User: How can a binder cover exposed hydrophobic side chains when charged ones, mostly acidic, lie all around them? That is the problem at this site on a CYTH domain-containing protein from Petrotogaceae.

Target sequence: MKYENERKYRILDKYIFKKLVSQAFDEWLILQWYDKNGLRTRLEIKKGKKVWTTNLKKEITKGLREEEEGFINEKEIDFDNLKSQRMVMKKRYLLNKDPEIVVDELLNPDSCIRYKKEFSEIMYLLEIEEKGKKVDLTKFLMDFLGDIFWKLEDLTYLDGYNNSDFAGEHECDLNKLIRM

Starting 93-residue minibinder: MSDALARQFRYRDRDGNKYAVRPIEAPNPDSDDPDDLILGQQVFRKEPDGKFTDLGVIPMTEAEAEEADRNYVPGEPSPLIPYVERFLEELRR

Computed backbone of the complex, before any changes:
């Protein structure tokens, strides 16, 4: 059986979204950008502290990818370059550490991002990701959520629901957003 | 990627037992290449305490995926139910 390390779901019901995030024990802001080669630049902001990372996924063969990621100092960030890259802004809520279960609330302050999908289709997402423990992610999530699980729509094998797919051109004031 | 095979669904058998069925990448039965994957169907039984027991994976062929997509109607019962019924019947033997 092929190793699976992540599954994605859509939360269609705002009440369910609020119920899930009320159980979160951590939350932070994420801004991320994608260049034309697939390089992701991500900024995480938590209580004023900023962490910059880069990530590049390279497809080796069909169904097999390698990831290169690393930390980068803010002094090395070319903000003019980020203005030309497609952007995603979201609030992430942590529900479980291992496997990692997060709920992401997609954001669009002042409508500054032209997402490539209807906002209502991507506004509330849940992800579960294998970390240290090898577990059946779907079974774990079903046990973790109980009947709430069936209020989710599985997006894992559907096209267009990766952040790199719906990231949009933007006119955001990055200096203002980074202070949030 | 097959729309019918990519969707999770619930199933209740004739005895009232409740099941969850979800897609999972599995070896393609039509291929000798173990890295050539297709979406199989993992079946779980819902226990009285609300937890699930893994019953295994239904392998799907490319022809079955194409047929399921032809029969798939959003909001209607899954075209994969007959495959789940056969799988459960074989487990009882």
């Amino acid at each position: 059986m092929k190793y699976e390390n992540e599954r994605k779901y859509r939360i269609l019901d705002k009440y369910i979204f609020k119920k899930l995030v009320s159980q979160a024990f951590d939350e932070w802001l994420i801004l991320q950008w994608y260049d034309k080669n697939g390089l992701r630049t991500r900024l995480e902001i938590k209580k004023g502290k900023k962490v910059w990372t880069t990530n590049l996924k390279k497809e080796i063969t069909k169904g097999l990818r390698e990831e290169e990621e690393g930390f980068i100092n803010e002094k090395e960030i070319d903000f003019d370059n980020l203005k030309s890259q497609r952007m995603v802004m979201k609030k992430r809520y942590l529900l479980n550490k291992d496997p990692e279960i997060v709920v992401d609330e997609l954001l669009n302050p002042d409508s500054c991002i032209r997402y490539k999908k209807e906002f209502s289709e991507i506004m509330y997402l849940l992800e579960i990701e294998e970390k240290g423990k090898k577990v059946d992610l779907t079974k774990f999530l079903m046990d973790f959520l109980g009947d709430i699980f069936w209020k989710l729509e599985d997006l894992t094998y559907l096209d267009g629901y990766n952040n790199s797919d719906f990231a949009g051109e933007h006119e955001c004031d990055l200096n203002k957003l980074i202070r949030m | 990627m097959s729309d019918a095979l990519a969707r999770q669904f619930r199933y209740r058998d004739r005895d009232g037992n409740k099941y969850a069925v979800r897609p999972i990448e599995a070896p393609n039965p039509d291929s000798d290449d173990p890295d050539d994957l297709i979406l199989g169907q993992q079946v779980f039984r819902k226990e009285p305490d609300g937890k699930f027991t893994d019953l295994g994976v239904i392998p799907m062929t490319e022809a079955e995926a194409e047929e399921a997509d032809r029969n798939y109607v959003p909001g209607e019962p899954s075209p994969l139910i007959p495959y789940v019924e056969r799988f459960l019947e074989e487990l009882r033997r």

Advisor: It has to combine nonpolar packing with suitable polar partners. The starting binder uses its strands and a loop to meet target M142, F149, W150 and Y157, amid the acids D136, D143, D147, E153 and D154. All structures and outcomes here are computed, so each verdict reflects a predicted interface rather than an experiment.

User: What does K51N do, in the binder's fourth strand?

Advisor: This variant scores below the start. Binder K51 rests against target D143, and with asparagine the model finds no reliable pose. Lysine's length and positive charge may both suit that acidic neighbour.

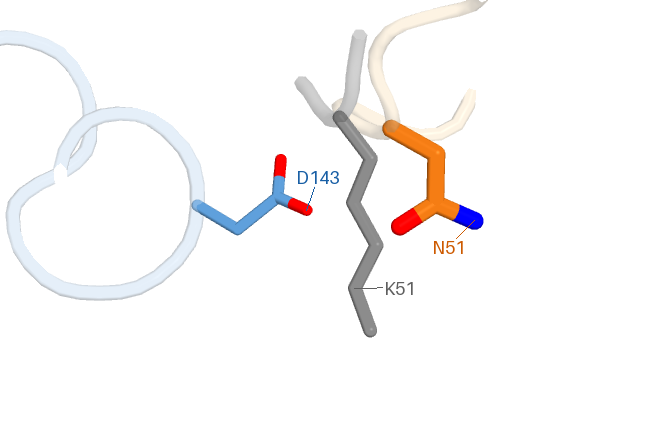
K51N laid onto the earlier design's pose near target D143, with the old side chain gray, the new one orange and target residues blue. The close-ups each come from a single predicted structure, whose polar contacts are dashed; the text follows the consensus of the predictions, so the two can differ.

User: And P23I, in the second strand?

Advisor: Predicted affinity falls sharply. Binder P23 lies against target Y157 and makes a backbone hydrogen bond to target R7, whereas the variant cannot be placed with confidence. Proline's ring may hold the backbone in a shape that serves both contacts.

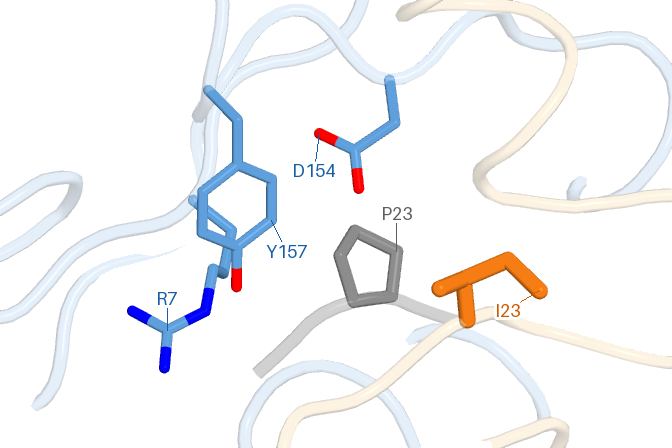
P23I with target R7, D154 and Y157.

User: What about F52I, in the fourth strand?

Advisor: It is much less likely to bind than the start, by the model. Binder F52 touches target M142 while its backbone hydrogen-bonds to K139 and D143. Isoleucine leaves the docking uncertain, perhaps because a shorter, branched side chain cannot replace a broad ring.

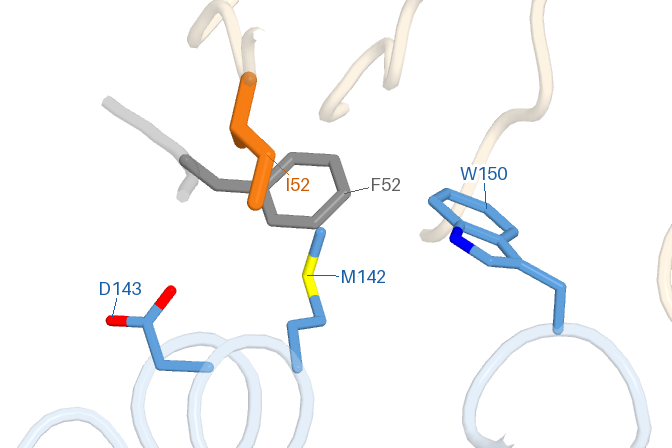
F52I with target M142, D143 and W150.

User: How does L39I fare, in the third strand?

Advisor: The predicted effect is strongly negative. Binder L39 leans on target Y157, and no dependable pose emerges with isoleucine. The two residues are isomers, which points to shape as the likely cause.

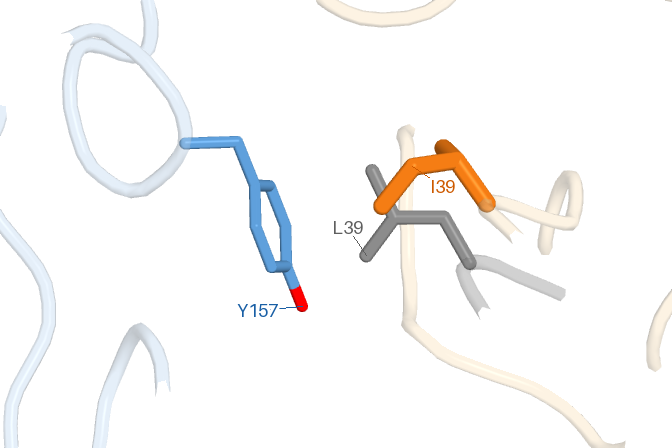
L39I beside target Y157.

User: And F44L, in the same strand?

Advisor: It scores below the start, which remains the best design so far. Binder F44 sits against target K139 and M142, but the leucine variant has no convincing placement. A ring probably covers those long side chains more fully.

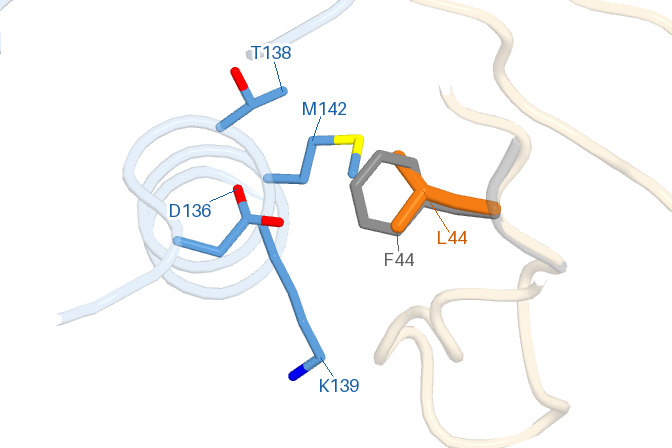
F44L laid onto the earlier design's pose, with target D136, T138, K139 and M142.

User: What happens with R22L, in the second strand?

Advisor: The modelled interface improves greatly, making this the best design so far. Binder R22 forms salt bridges with target E4 and D136 and a hydrogen bond to T138, but also presses against the positively charged target R7. Leucine instead meets target F149 and D154.

Elsewhere, binder A6 reaches target Y157 and binder Q8 gains a hydrogen bond to the D154 backbone, while binder R7 and K51 lose their links to target E153 and D143. Relief of charge repulsion, with new nonpolar packing, plausibly outweighs the lost polar contacts.

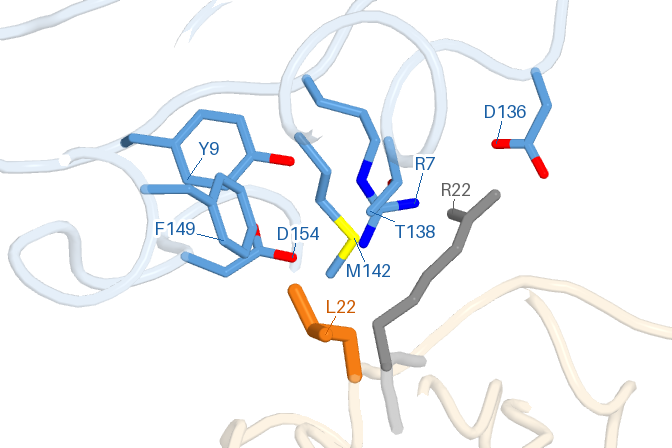
R22L with target R7, D136, T138, F149 and D154.

User: With L22 carried forward, what does F52Y do?

Advisor: Predicted affinity is essentially unchanged, so F52 stays. Both rings touch target M142, but tyrosine trades packing against F149 and W150 for a hydrogen bond to W150. Binder R7 regains its salt bridge, while binder Q8 and R10 each lose a hydrogen bond to the target backbone. The gains and losses may cancel.

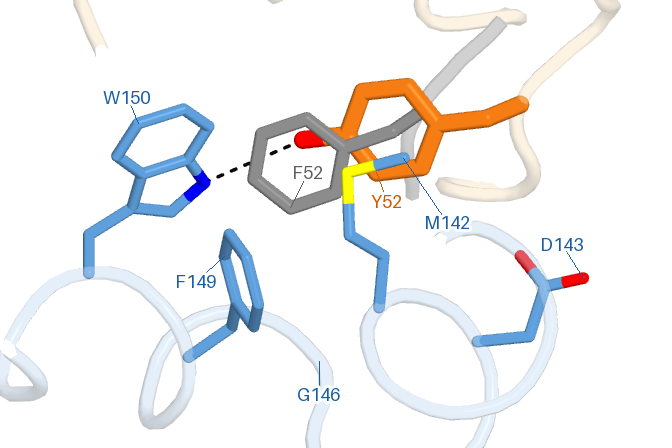
F52Y with target M142, D143, F149 and W150.

User: What about L39V?

Advisor: It scores far below the best design so far. Valine loses leucine's contact with target Y157 and finds no lasting replacement. Both valine and isoleucine branch next to the backbone, suggesting that this position needs leucine's more distant fork to meet the ring.

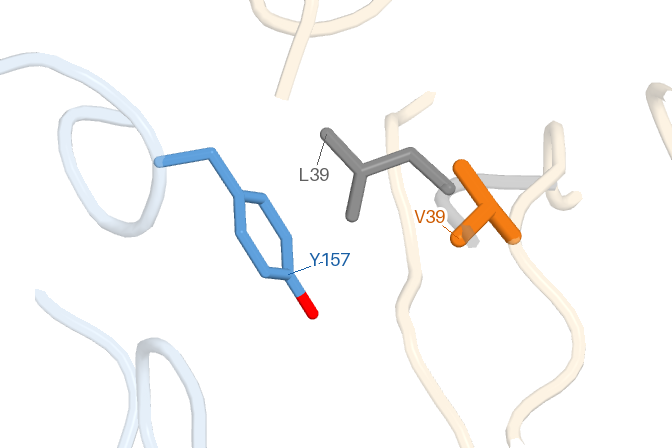
L39V beside target Y157.

User: And R7V, in the binder's loop before the first strand?

Advisor: The predicted effect is negative. In the best design so far, binder R7 lies along target L158, which valine only grazes. Arginine's reach probably helps, and its charge may suit nearby target E153.

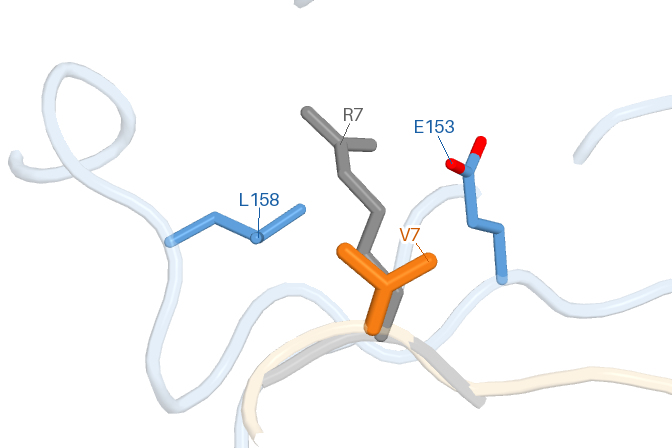
Binder R7V with target E153 and L158.

User: How does the neighbouring mutation Q8N fare?

Advisor: The modelled interface deteriorates markedly. Binder Q8 hydrogen-bonds to the backbone of target L152 and D154, whereas asparagine keeps only the D154 bond and stops packing against E153. With one methylene fewer, the amide apparently cannot span both sites.

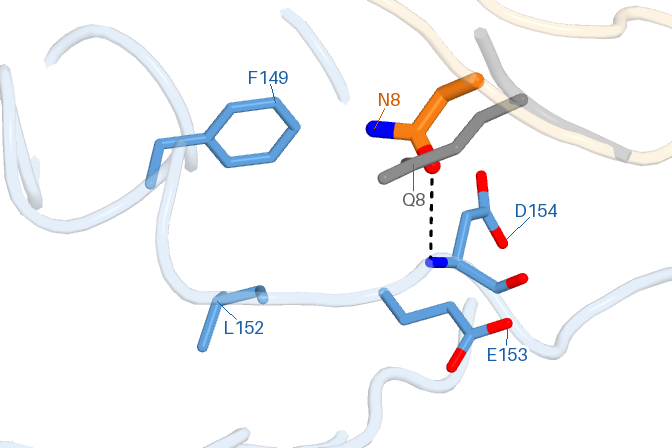
Q8N with target F149, L152, E153 and D154.

User: What does E25M do, in the second strand?

Advisor: It scores about level with the best design so far and is not kept. Either residue touches target Y157 and makes a backbone hydrogen bond to it. Methionine adds contact with target Y3, as does binder L37, but the extra contacts bring no evident benefit.

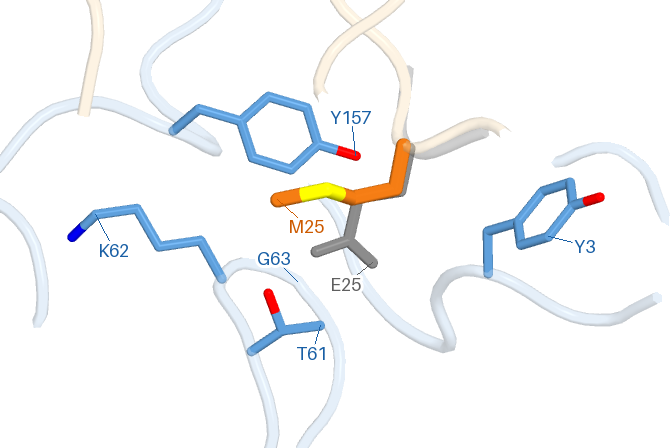
E25M with target Y3, T61, K62 and Y157.

User: And L22V?

Advisor: Predicted affinity rises, and this becomes the best design so far. Valine settles against target T138 in place of leucine's F149 and D154. Binder R7 recovers its salt bridge with target E153, and binder Q8 picks up F149 while losing its hydrogen bond to D154. A compact nonpolar residue may let the surfaces fit together better, though the contacts alone do not establish why.

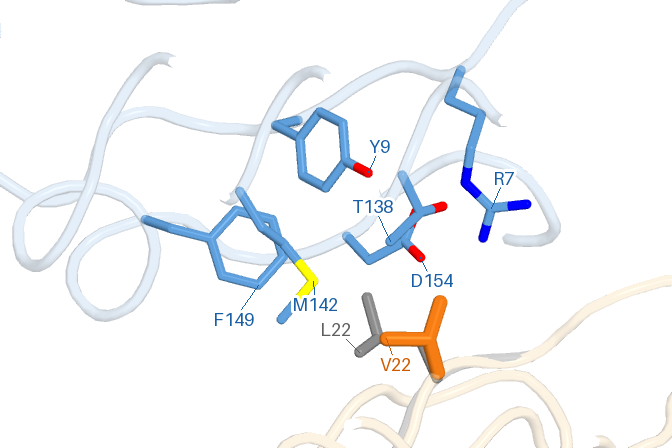
L22V with target R7, T138, M142, F149 and D154.

User: With V22 in place, what about I24Y, in the same strand?

Advisor: By the model, this variant is far less likely to bind. Binder I24 only brushes target R7 and Y157, and tyrosine merely skims Y157. Binder A6, R7 and Q8, however, lose packing against target Y157, L158 and D154 respectively. The bulky ring may disturb that loop's seating indirectly, despite some new contacts elsewhere.

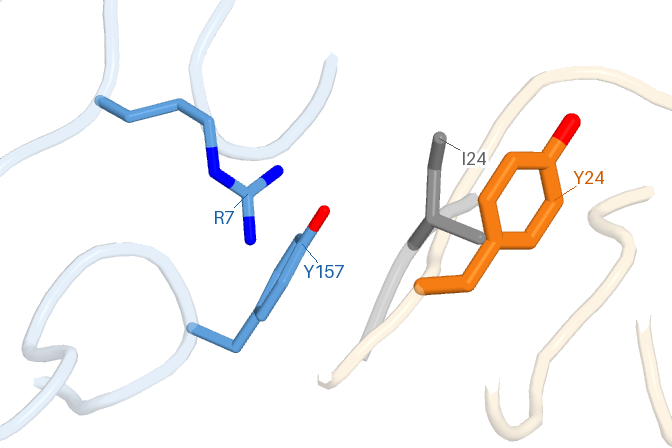
I24Y with target R7 and Y157.

User: What does F52Y do in the V22 design?

Advisor: The predicted effect is positive, and Y52 is carried forward. Tyrosine preserves the contact with target M142 and the backbone hydrogen bonds to K139 and D143, and replaces packing against W150 with a hydrogen bond. Binder Q8 and A20 gain contacts with target W150 and M142, while binder R7 leaves L158. The same mutation is neutral alongside L22, so its value seems to depend on how position 22 seats the binder.

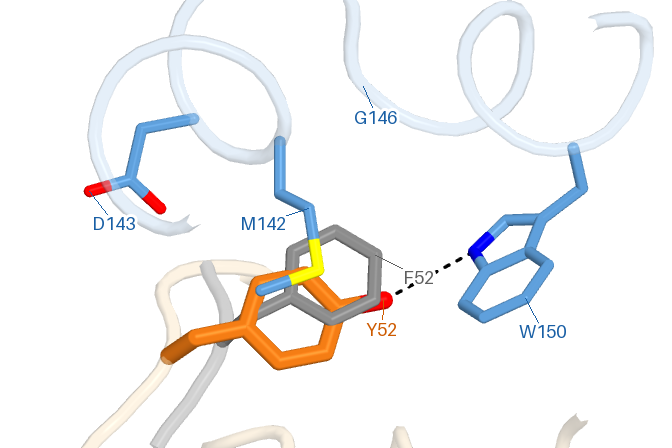
F52Y with target M142, D143, G146 and W150.

User: How about P23M?

Advisor: Predicted affinity drops steeply from the best design so far. Methionine retains proline's contacts with target R7 and Y157 and adds D154, but the binder shifts. Its salt bridge to target E153, hydrogen bond to L152 and A20 contact with M142 disappear, although a new salt bridge to D147 forms. As with P23I, losing proline's rigidity is a plausible cause.

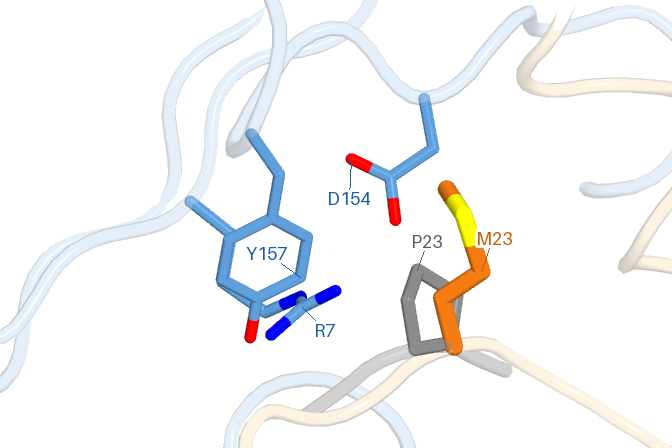
P23M with target R7, D154 and Y157.

User: And D54R, in the fourth strand?

Advisor: It scores below the best design so far, so D54 stays. Binder D54 sits near the like-charged target D136, yet arginine makes only glancing contact there and forms no salt bridge. The contacts do not explain the decline.

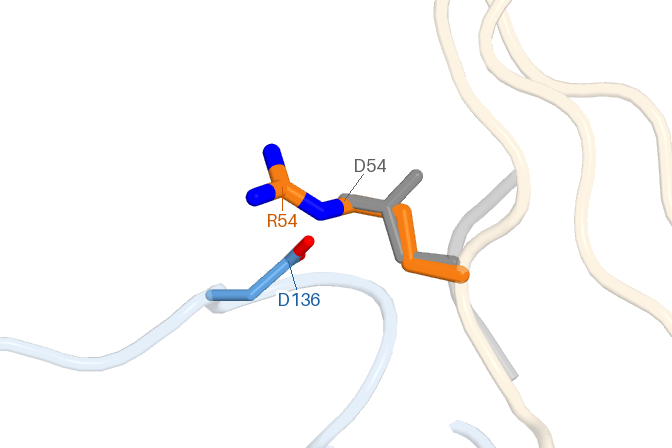
D54R beside target D136.

User: Which design is best overall?

Advisor: It is the one carrying R22V/F52Y, which scores far above the start and has a confidently predicted interface.

Its sequence: MSDALARQFRYRDRDGNKYAVVPIEAPNPDSDDPDDLILGQQVFRKEPDGKYTDLGVIPMTEAEAEEADRNYVPGEPSPLIPYVERFLEELRR

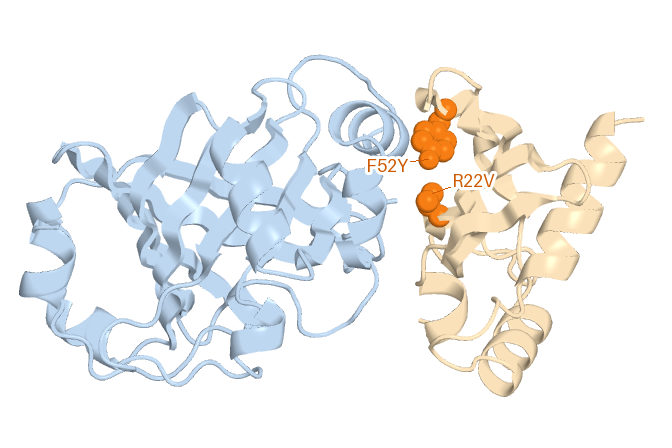
The whole final complex, with the target pale blue, the binder pale orange and the side chains changed by R22V/F52Y as orange spheres.

User: What does this target want from a binder?

Advisor: The predictions favor a compact nonpolar residue at binder position 22, against target T138, and aromatic rings at 44 and 52 around target M142. With V22 present, they prefer tyrosine at 52, where it hydrogen-bonds to target W150. They also favor binder P23 and L39 against target Y157, Q8 for reaching the target backbone, and the long, positive binder R7 and K51 near target E153 and D143. Binder position 25 accepts either glutamate or methionine.

On the binder, the predictions argue against arginine at 22 or 54, tyrosine at 24, branching next to the backbone at 39, replacing proline at 23, and shorter side chains at 7, 8, 44, 51 or 52.